Editing a nanobody against the group II intron-encoded protein LtrA

Target, bacterial LtrA (possibly a single domain of it): MATNETEKVRQLQRSLYRKAKQEPQTKFYSLYDKLCREDVLWEAWRQVRLNQGAPGIDGVSIREIEENGQAVTLIQQLQAQLRKQTYHFDAVRRVDIPKPQGGTRPLGIATVKDRIVQTAMKLVLEPIGSPGIIMQQQEKNASR

Starting nanobody (VHH): EVQLVESGGGLVQAGGSLRLSCVASGINVEDNALAWYRQPPGNERDWVATIFGSLTEYADSVKGRFTVSRDNAKNTLYLQMNSLEPEDTATYYCWDHNNKIWGQGTLVTVSS

The predicted pose of the binder on its target:
């Protein structure tokens, strides 16, 4: 279901995509500011909620954030830390999963806060070019 | 005006380490979304790592072994590669999302 934030982020992404693909001389001067936008962070949270997934090393689940009414405070804290460039990702919680061909491969489960920030990076950077591999890989890993 | 120049590639034994550099001009590395990609022989370019402000992200295949960083005073992006495997053999490129510019690439060969 689309929200006001979802619509604003779609407009941002279409503008970034158009400029990247159709106006090759256009430079992107303020990408980091777009990462810090409240609507981008809210849309990132919405996508993280819909994908669900297990908690990371801090043990904080999506359900706990929603049930304690902490989403507004969380988004405001993330925004402040991003603006100051003091946000740093935590270690992932490592789980080994079986490969179809035998053996195992590691899966890293990021904290919910980290997943929000990672999704926000995807929302801004993916329309511009091939960095979509980073976001595709994280989405697959986070949902598993 | 904007240039990215990679260096530091070479031949290294499996299990070894190597640090790549990407010297930028025409931008400040602290302001832009920068990334490392690699192209194995005969294959497409694969994403390796991204640095954006204080945020760093890594492909699963390199997480824990590779570290992206920058030195703002030298306007240089780094990729520290540890525990190298033959599968890491590729030409490594730096990329600037803001200007949509690739560097020239530096070849890393990991022998067994």
């Amino acid at each position: 279901m689309a929200t006001n934030e979802t619509e604003k982020v779609r407009q941002l992404q279409r503008s970034l995509y158009r400029k990247a693909k159709q106006e090759p001389q256009t430079k992107f001067y303020s990408l980091y500011d777009k990462l810090c936008r409240e609507d981008v962070l809210w849309e990132a949270w919405r996508q993280v909620r819909l994908n669900q997934g297990a908690p990371g090393i801090d043990g904080v689940s999506i359900r706990e954030i929603e049930e304690n009414g902490q989403a507004v405070t969380l988004i405001q804290q993330l925004q402040a830390q991003l603006r100051k460039q003091t946000y740093h990702f935590d270690a992932v919680r490592r789980v080994d999963i079986p490969k179809p061909q035998g053996g195992t491969r590691p899966l890293g489960i990021a904290t919910v806060k980290d997943r929000i920030v990672q999704t926000a990076m995807k929302l801004v950077l993916e329309p511009i070019g091939s960095p979509g591999i980073i976001m595709q890989q994280q989405e697959k890993n986070a949902s598993r | 005006e904007v240039q990215l120049v990679e260096s530091g590639g070479g031949l290294v034994q499996a299990g070894g380490s190597l640090r790549l550099s990407c010297v930028a001009s025409g931008i400040n590395v602290e302001d832009n979304a920068l990334a490392w990609y690699r192209q194995p022989p005969g294959n497409e370019r694969d994403w390796v790592a991204t640095i954006f402000g204080s945020l760093t992200e890594y492909a699963d295949s390199v997480k824990g072994r590779f570290t992206v960083s920058r030195d703002n005073a030298k306007n240089t992006l780094y990729l520290q590669m540890n525990s190298l495997e033959p599968e890491d053999t590729a030409t490594y490129y730096c990329w600037d999302h803001n200007n949509k510019i690739w560097g020239q690439g530096t070849l890393v060969t990991v022998s067994s």

The site was a largely hydrophobic, helical surface bordered by loops. From the binder's CDR2, Phe52 lay against target Leu31, Tyr32, Leu35, Met121 and Leu125, while Ser54, Leu55 and Glu57 covered the neighbouring patch around target Tyr87, Phe89 and Gln118. CDR3 reached target Leu125, Ile128 and the loop carrying Phe28, and framework residues rested on target Pro131, Ile133 and Ile134. Numbering is sequential along each chain and follows no antibody scheme. No experiment stands behind these structures or binding outcomes; all are predictions.

With L55M and E57D installed in CDR2, the first mutant was predicted to be an inferior binder to the starting design. Leu55 had sat among target Leu82, Tyr87, Phe89, Val117 and Met121, and Glu57 had touched Phe89 and hydrogen-bonded to Gln118. The mutant could not be placed with confidence, so its contacts were unknown. Methionine may have fitted the leucine's pocket poorly, or aspartate may have fallen short of Gln118. The starting sequence remained the working design.

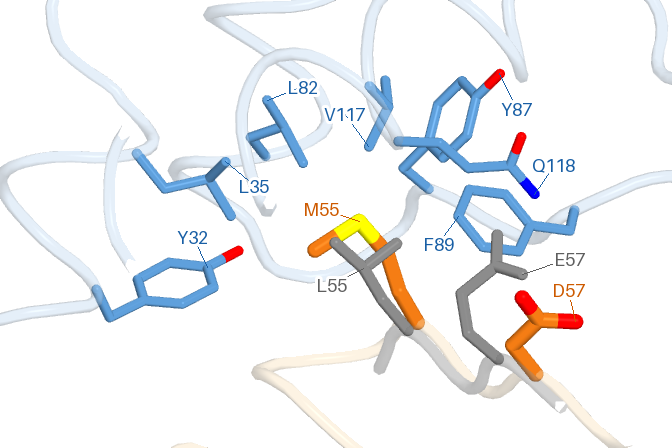
L55M and E57D near target Leu82, Tyr87, Phe89 and Gln118, with old side chains in gray, new ones in orange and target residues in blue. Only one of the repeated predictions is pictured each time, with dashes for its possible hydrogen bonds; a bond that most other predictions lack is treated as absent in the text.

As a result of G53S, in CDR2, predicted affinity fell. Gly53 had only grazed target Tyr32 and Gln85, and the serine mutant gave no reliable pose. Such light contact did not explain the loss, though the loop may have needed a backbone shape that glycine adopts most easily.

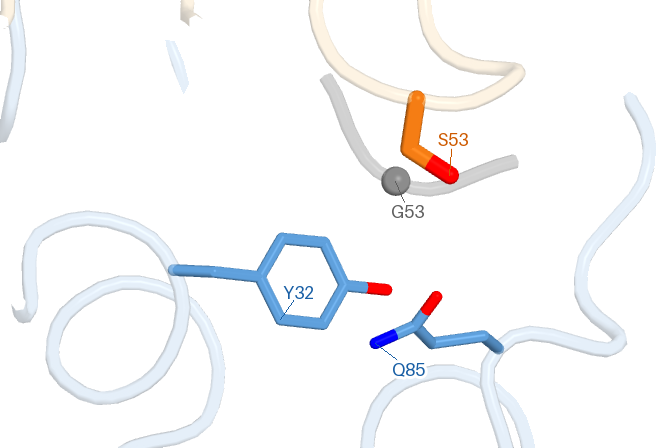
G53S beside target Tyr32 and Gln85.

The mutant bearing A33P in CDR1 and A59Y in CDR2 underperformed the working design in the predictions. Ala33 had rested on target Leu125, whereas Ala59 had no consistent target contact. The new binding geometry was uncertain. Proline removes a backbone NH and restricts the chain, which could have disturbed CDR1, but this pair alone could not assign the loss to either edit.

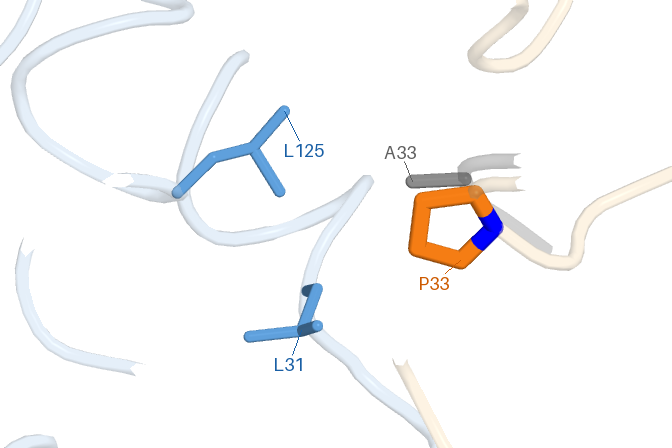
A33P with target Leu31 and Leu125.

With F52Y installed, the nanobody was computed to be a far inferior binder. Phe52 had been surrounded by target Leu31, Tyr32, Leu35, Met121 and Leu125, and no dependable placement emerged for the mutant. Tyrosine adds only a hydroxyl, so the likely cost was crowding or burying a polar group among mostly nonpolar side chains.

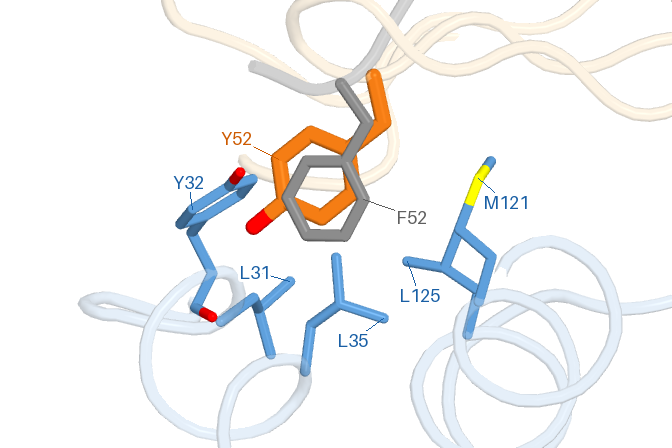
F52Y among target Leu31, Tyr32, Leu35, Met121 and Leu125.

As a result of A33P alone, much of the predicted affinity was lost. Whether the contact with target Leu125 survived was unclear, because the pose was uncertain. This mutant showed that the proline was enough to do harm. The milder loss alongside A59Y hinted at some compensation by the tyrosine, although no contact accounted for it.

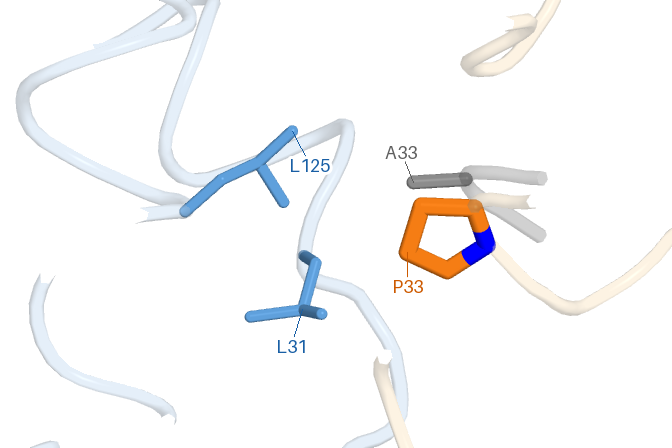
A33P next to target Leu31 and Leu125.

The binder bearing L55V fell far short of the working design in modelled binding. Leucine had spanned the target pocket from Leu82 and Tyr87 to Val117 and Met121, while the valine mutant found no convincing position. Valine is also hydrophobic but is shorter and branches next to the backbone, which suggested that reach and shape mattered here.

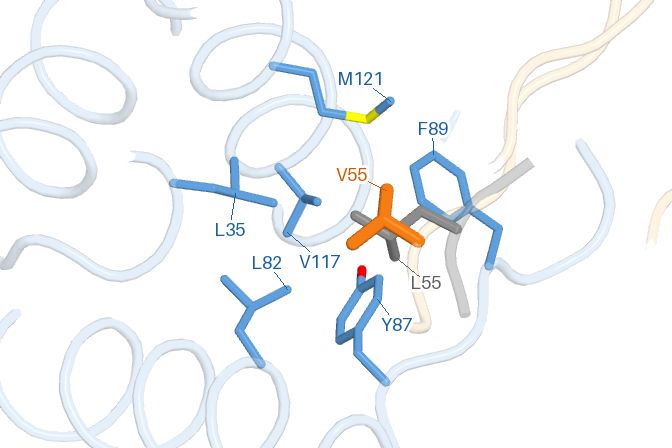
L55V with target Leu82, Tyr87, Phe89, Val117 and Met121.

With S54G and L55R installed, the mutant was expected to be a much poorer binder. Ser54 had hydrogen-bonded to the backbone of target Gln85 and Tyr87, next to the pocket holding Leu55. No trustworthy pose was obtained. Glycine removed the hydroxyl and arginine brought a charge to a position facing a hydrophobic pocket, so either could have contributed. The working design was still the starting sequence.

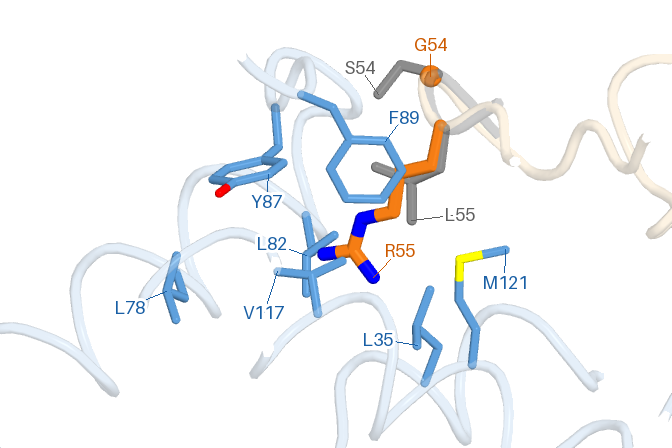
S54G and L55R, laid onto the earlier design's pose, with target Leu82, Tyr87, Phe89, Val117 and Met121.

As a result of E57M, predicted affinity was gained. Met57 gave up the glutamate's hydrogen bond to target Gln118 but still lay against that residue and Phe89, and it also reached Met121 and Ile134. A long, uncharged side chain apparently suited this mostly nonpolar patch better than a carboxylate, which is costly to strip of water. E57M entered the working design.

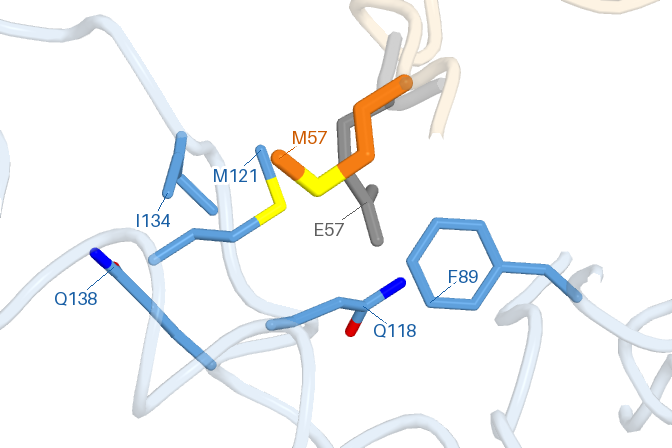
E57M with target Phe89, Gln118, Met121 and Ile134.

The mutant bearing F52Y and the CDR3 edit H97R was predicted to underperform the working design by a wide margin. In that design, His97 touched target Leu125, Ser130 and Ile133 and hydrogen-bonded to Ser130. The mutant's own contacts could not be established. Since F52Y had already been very damaging alone, the result said little about arginine at position 97.

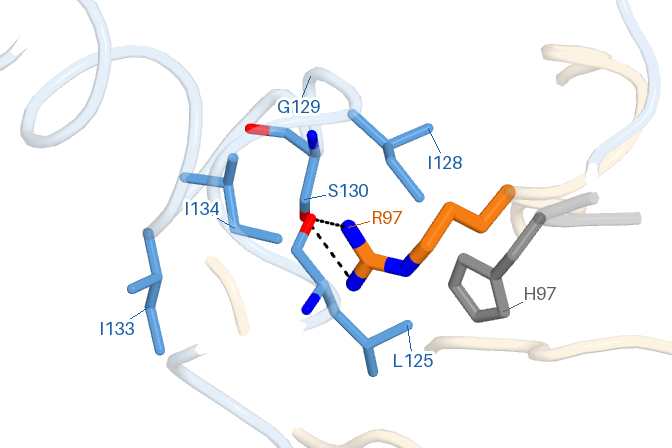
H97R near target Leu125, Ile128, Ser130 and Ile133.

With H97F installed, the nanobody was modelled as a superior binder. Phe97 kept the contact with target Leu125 and exchanged Ser130 and Ile133 for Ile128 and Gly129, losing the histidine's hydrogen bond. A larger nonpolar ring against leucine and isoleucine probably more than repaid that loss. H97F joined E57M in the working design.

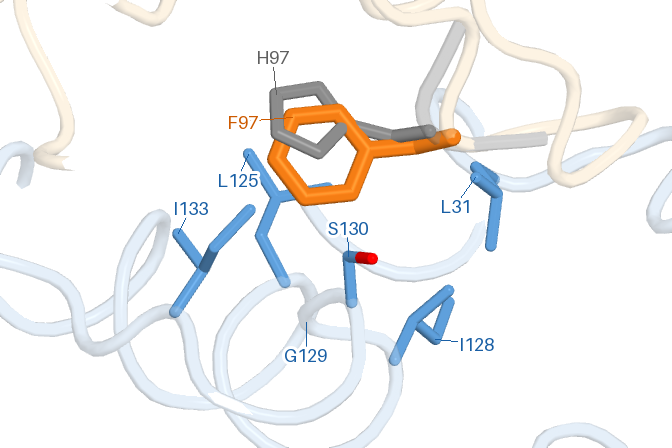
H97F with target Leu125, Ile128, Gly129, Ser130 and Ile133.

As a result of A33P and G53D together, computed affinity dropped sharply. Pro33 still met target Leu125, as alanine had, and Asp53 pressed against Tyr32, which glycine had only brushed. Next door, however, binder Ser54 lost its hydrogen bond to the backbone of target Tyr87, suggesting a shift in CDR2. The proline had been costly on its own, so the aspartate's share remained unresolved.

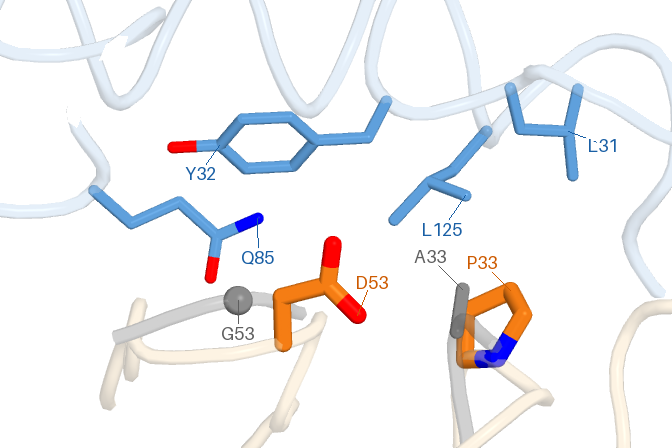
A33P and G53D with target Leu31, Tyr32, Gln85 and Leu125.

The binder bearing N98M, in CDR3, greatly underperformed the working design in predicted binding. Asn98 had hydrogen-bonded to the backbone of target Phe28 through both its side chain and its main chain, and had touched Leu31. Met98 lay against Lys27 and Phe28 but lost those bonds and the Leu31 contact. This stretch of target backbone seemed to need a polar partner that nonpolar packing could not replace.

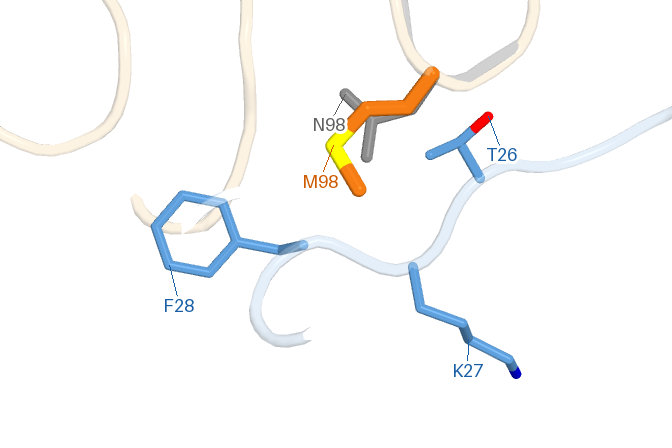
N98M, with the old binder laid onto the new pose, beside target Thr26, Lys27 and Phe28.

With K100P installed in CDR3, the mutant was predicted to be a roughly equivalent binder. In the working design, Lys100 hydrogen-bonded to the backbone of target Lys19, Glu23 and Thr26 and leaned on Ala20 and Phe28. Pro100 made none of those bonds and touched Phe28 and Ile128. The lysine's bonds may have been worth little, or the new packing may have offset them. The edit was not kept.

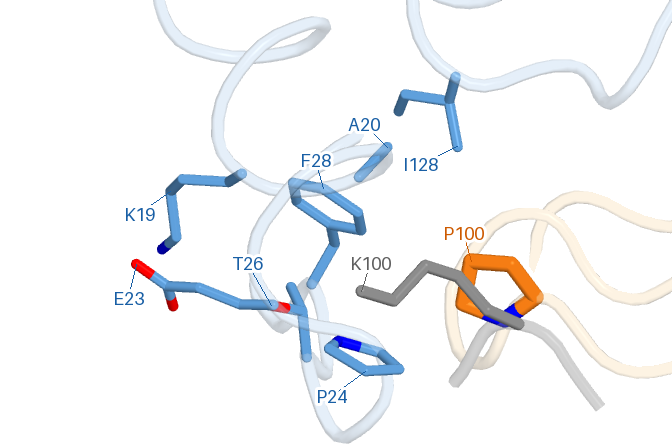
K100P with target Lys19, Ala20, Glu23, Thr26, Phe28 and Ile128.

As a result of F97V, modelled affinity declined. Val97 still reached target Ile128 but no longer Leu125 or Gly129, and binder Lys100 lost its hydrogen bond to the backbone of target Thr26. Being nonpolar was apparently not enough at position 97, where the ring's breadth probably helped to cover the surface. Phe97 stayed.

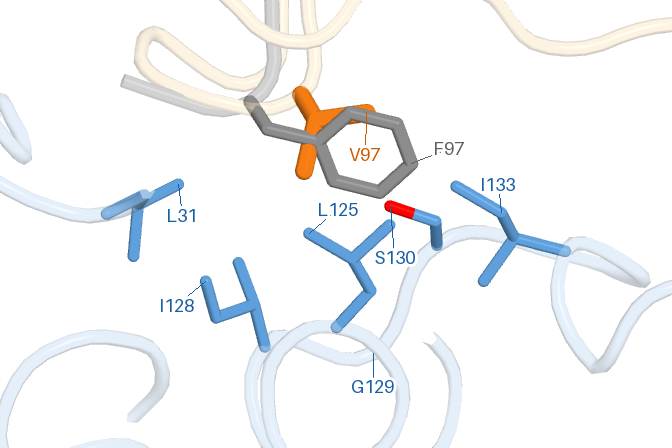
F97V near target Leu125, Ile128 and Gly129.

The mutant bearing T56V in CDR2 and K100L in CDR3 outperformed the working design in the predictions. Val56, like threonine, only skimmed target Phe89. Leu100 kept the lysine's contacts with target Ala20 and Phe28 without its hydrogen bonds. Binder Met57 also regained a contact with Phe89 that had lapsed since E57M was introduced. Leucine may have offered similar packing without the cost of partly burying a charge, or valine may have settled CDR2, but neither edit was tested alone. Both were carried forward.

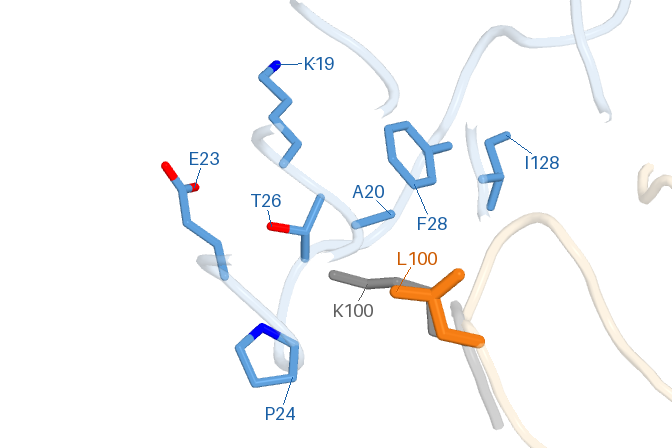
K100L with target Lys19, Ala20, Glu23, Thr26 and Phe28.

The best design overall carried T56V, E57M, H97F and K100L. It was predicted to bind far better than the starting nanobody, and its interface was modelled with confidence.

Final design: EVQLVESGGGLVQAGGSLRLSCVASGINVEDNALAWYRQPPGNERDWVATIFGSLVMYADSVKGRFTVSRDNAKNTLYLQMNSLEPEDTATYYCWDFNNLIWGQGTLVTVSS

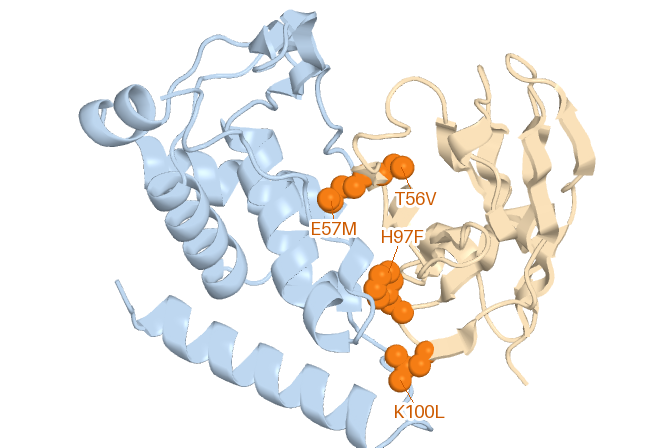
The whole final complex, with the target in pale blue, the binder in pale orange and the side chains that differ from the start as orange spheres.

Taken together, the predictions favored a binder that covered the target's helices with well-fitted nonpolar side chains. That meant phenylalanine at binder position 52 against target Leu31, Tyr32 and Leu35, leucine at 55 in the pocket by Tyr87 and Val117, methionine at 57 over Phe89 and Met121, and phenylalanine at 97 on Leu125 and Ile128. Where the target offered loop backbone, they favored small polar partners: Asn98 for target Phe28 and, on less direct evidence, Ser54 for target Gln85 and Tyr87. Binder Ala33 and Gly53 were best left alone. Position 100 did not need its charge, and leucine there was favored in combination with valine at 56.

The predictions argued against a hydroxyl on the ring at 52, shortening 55 or 97 to valine, proline at 33, a side chain at 53, and trading the hydrogen bonds of Asn98 for hydrophobic bulk.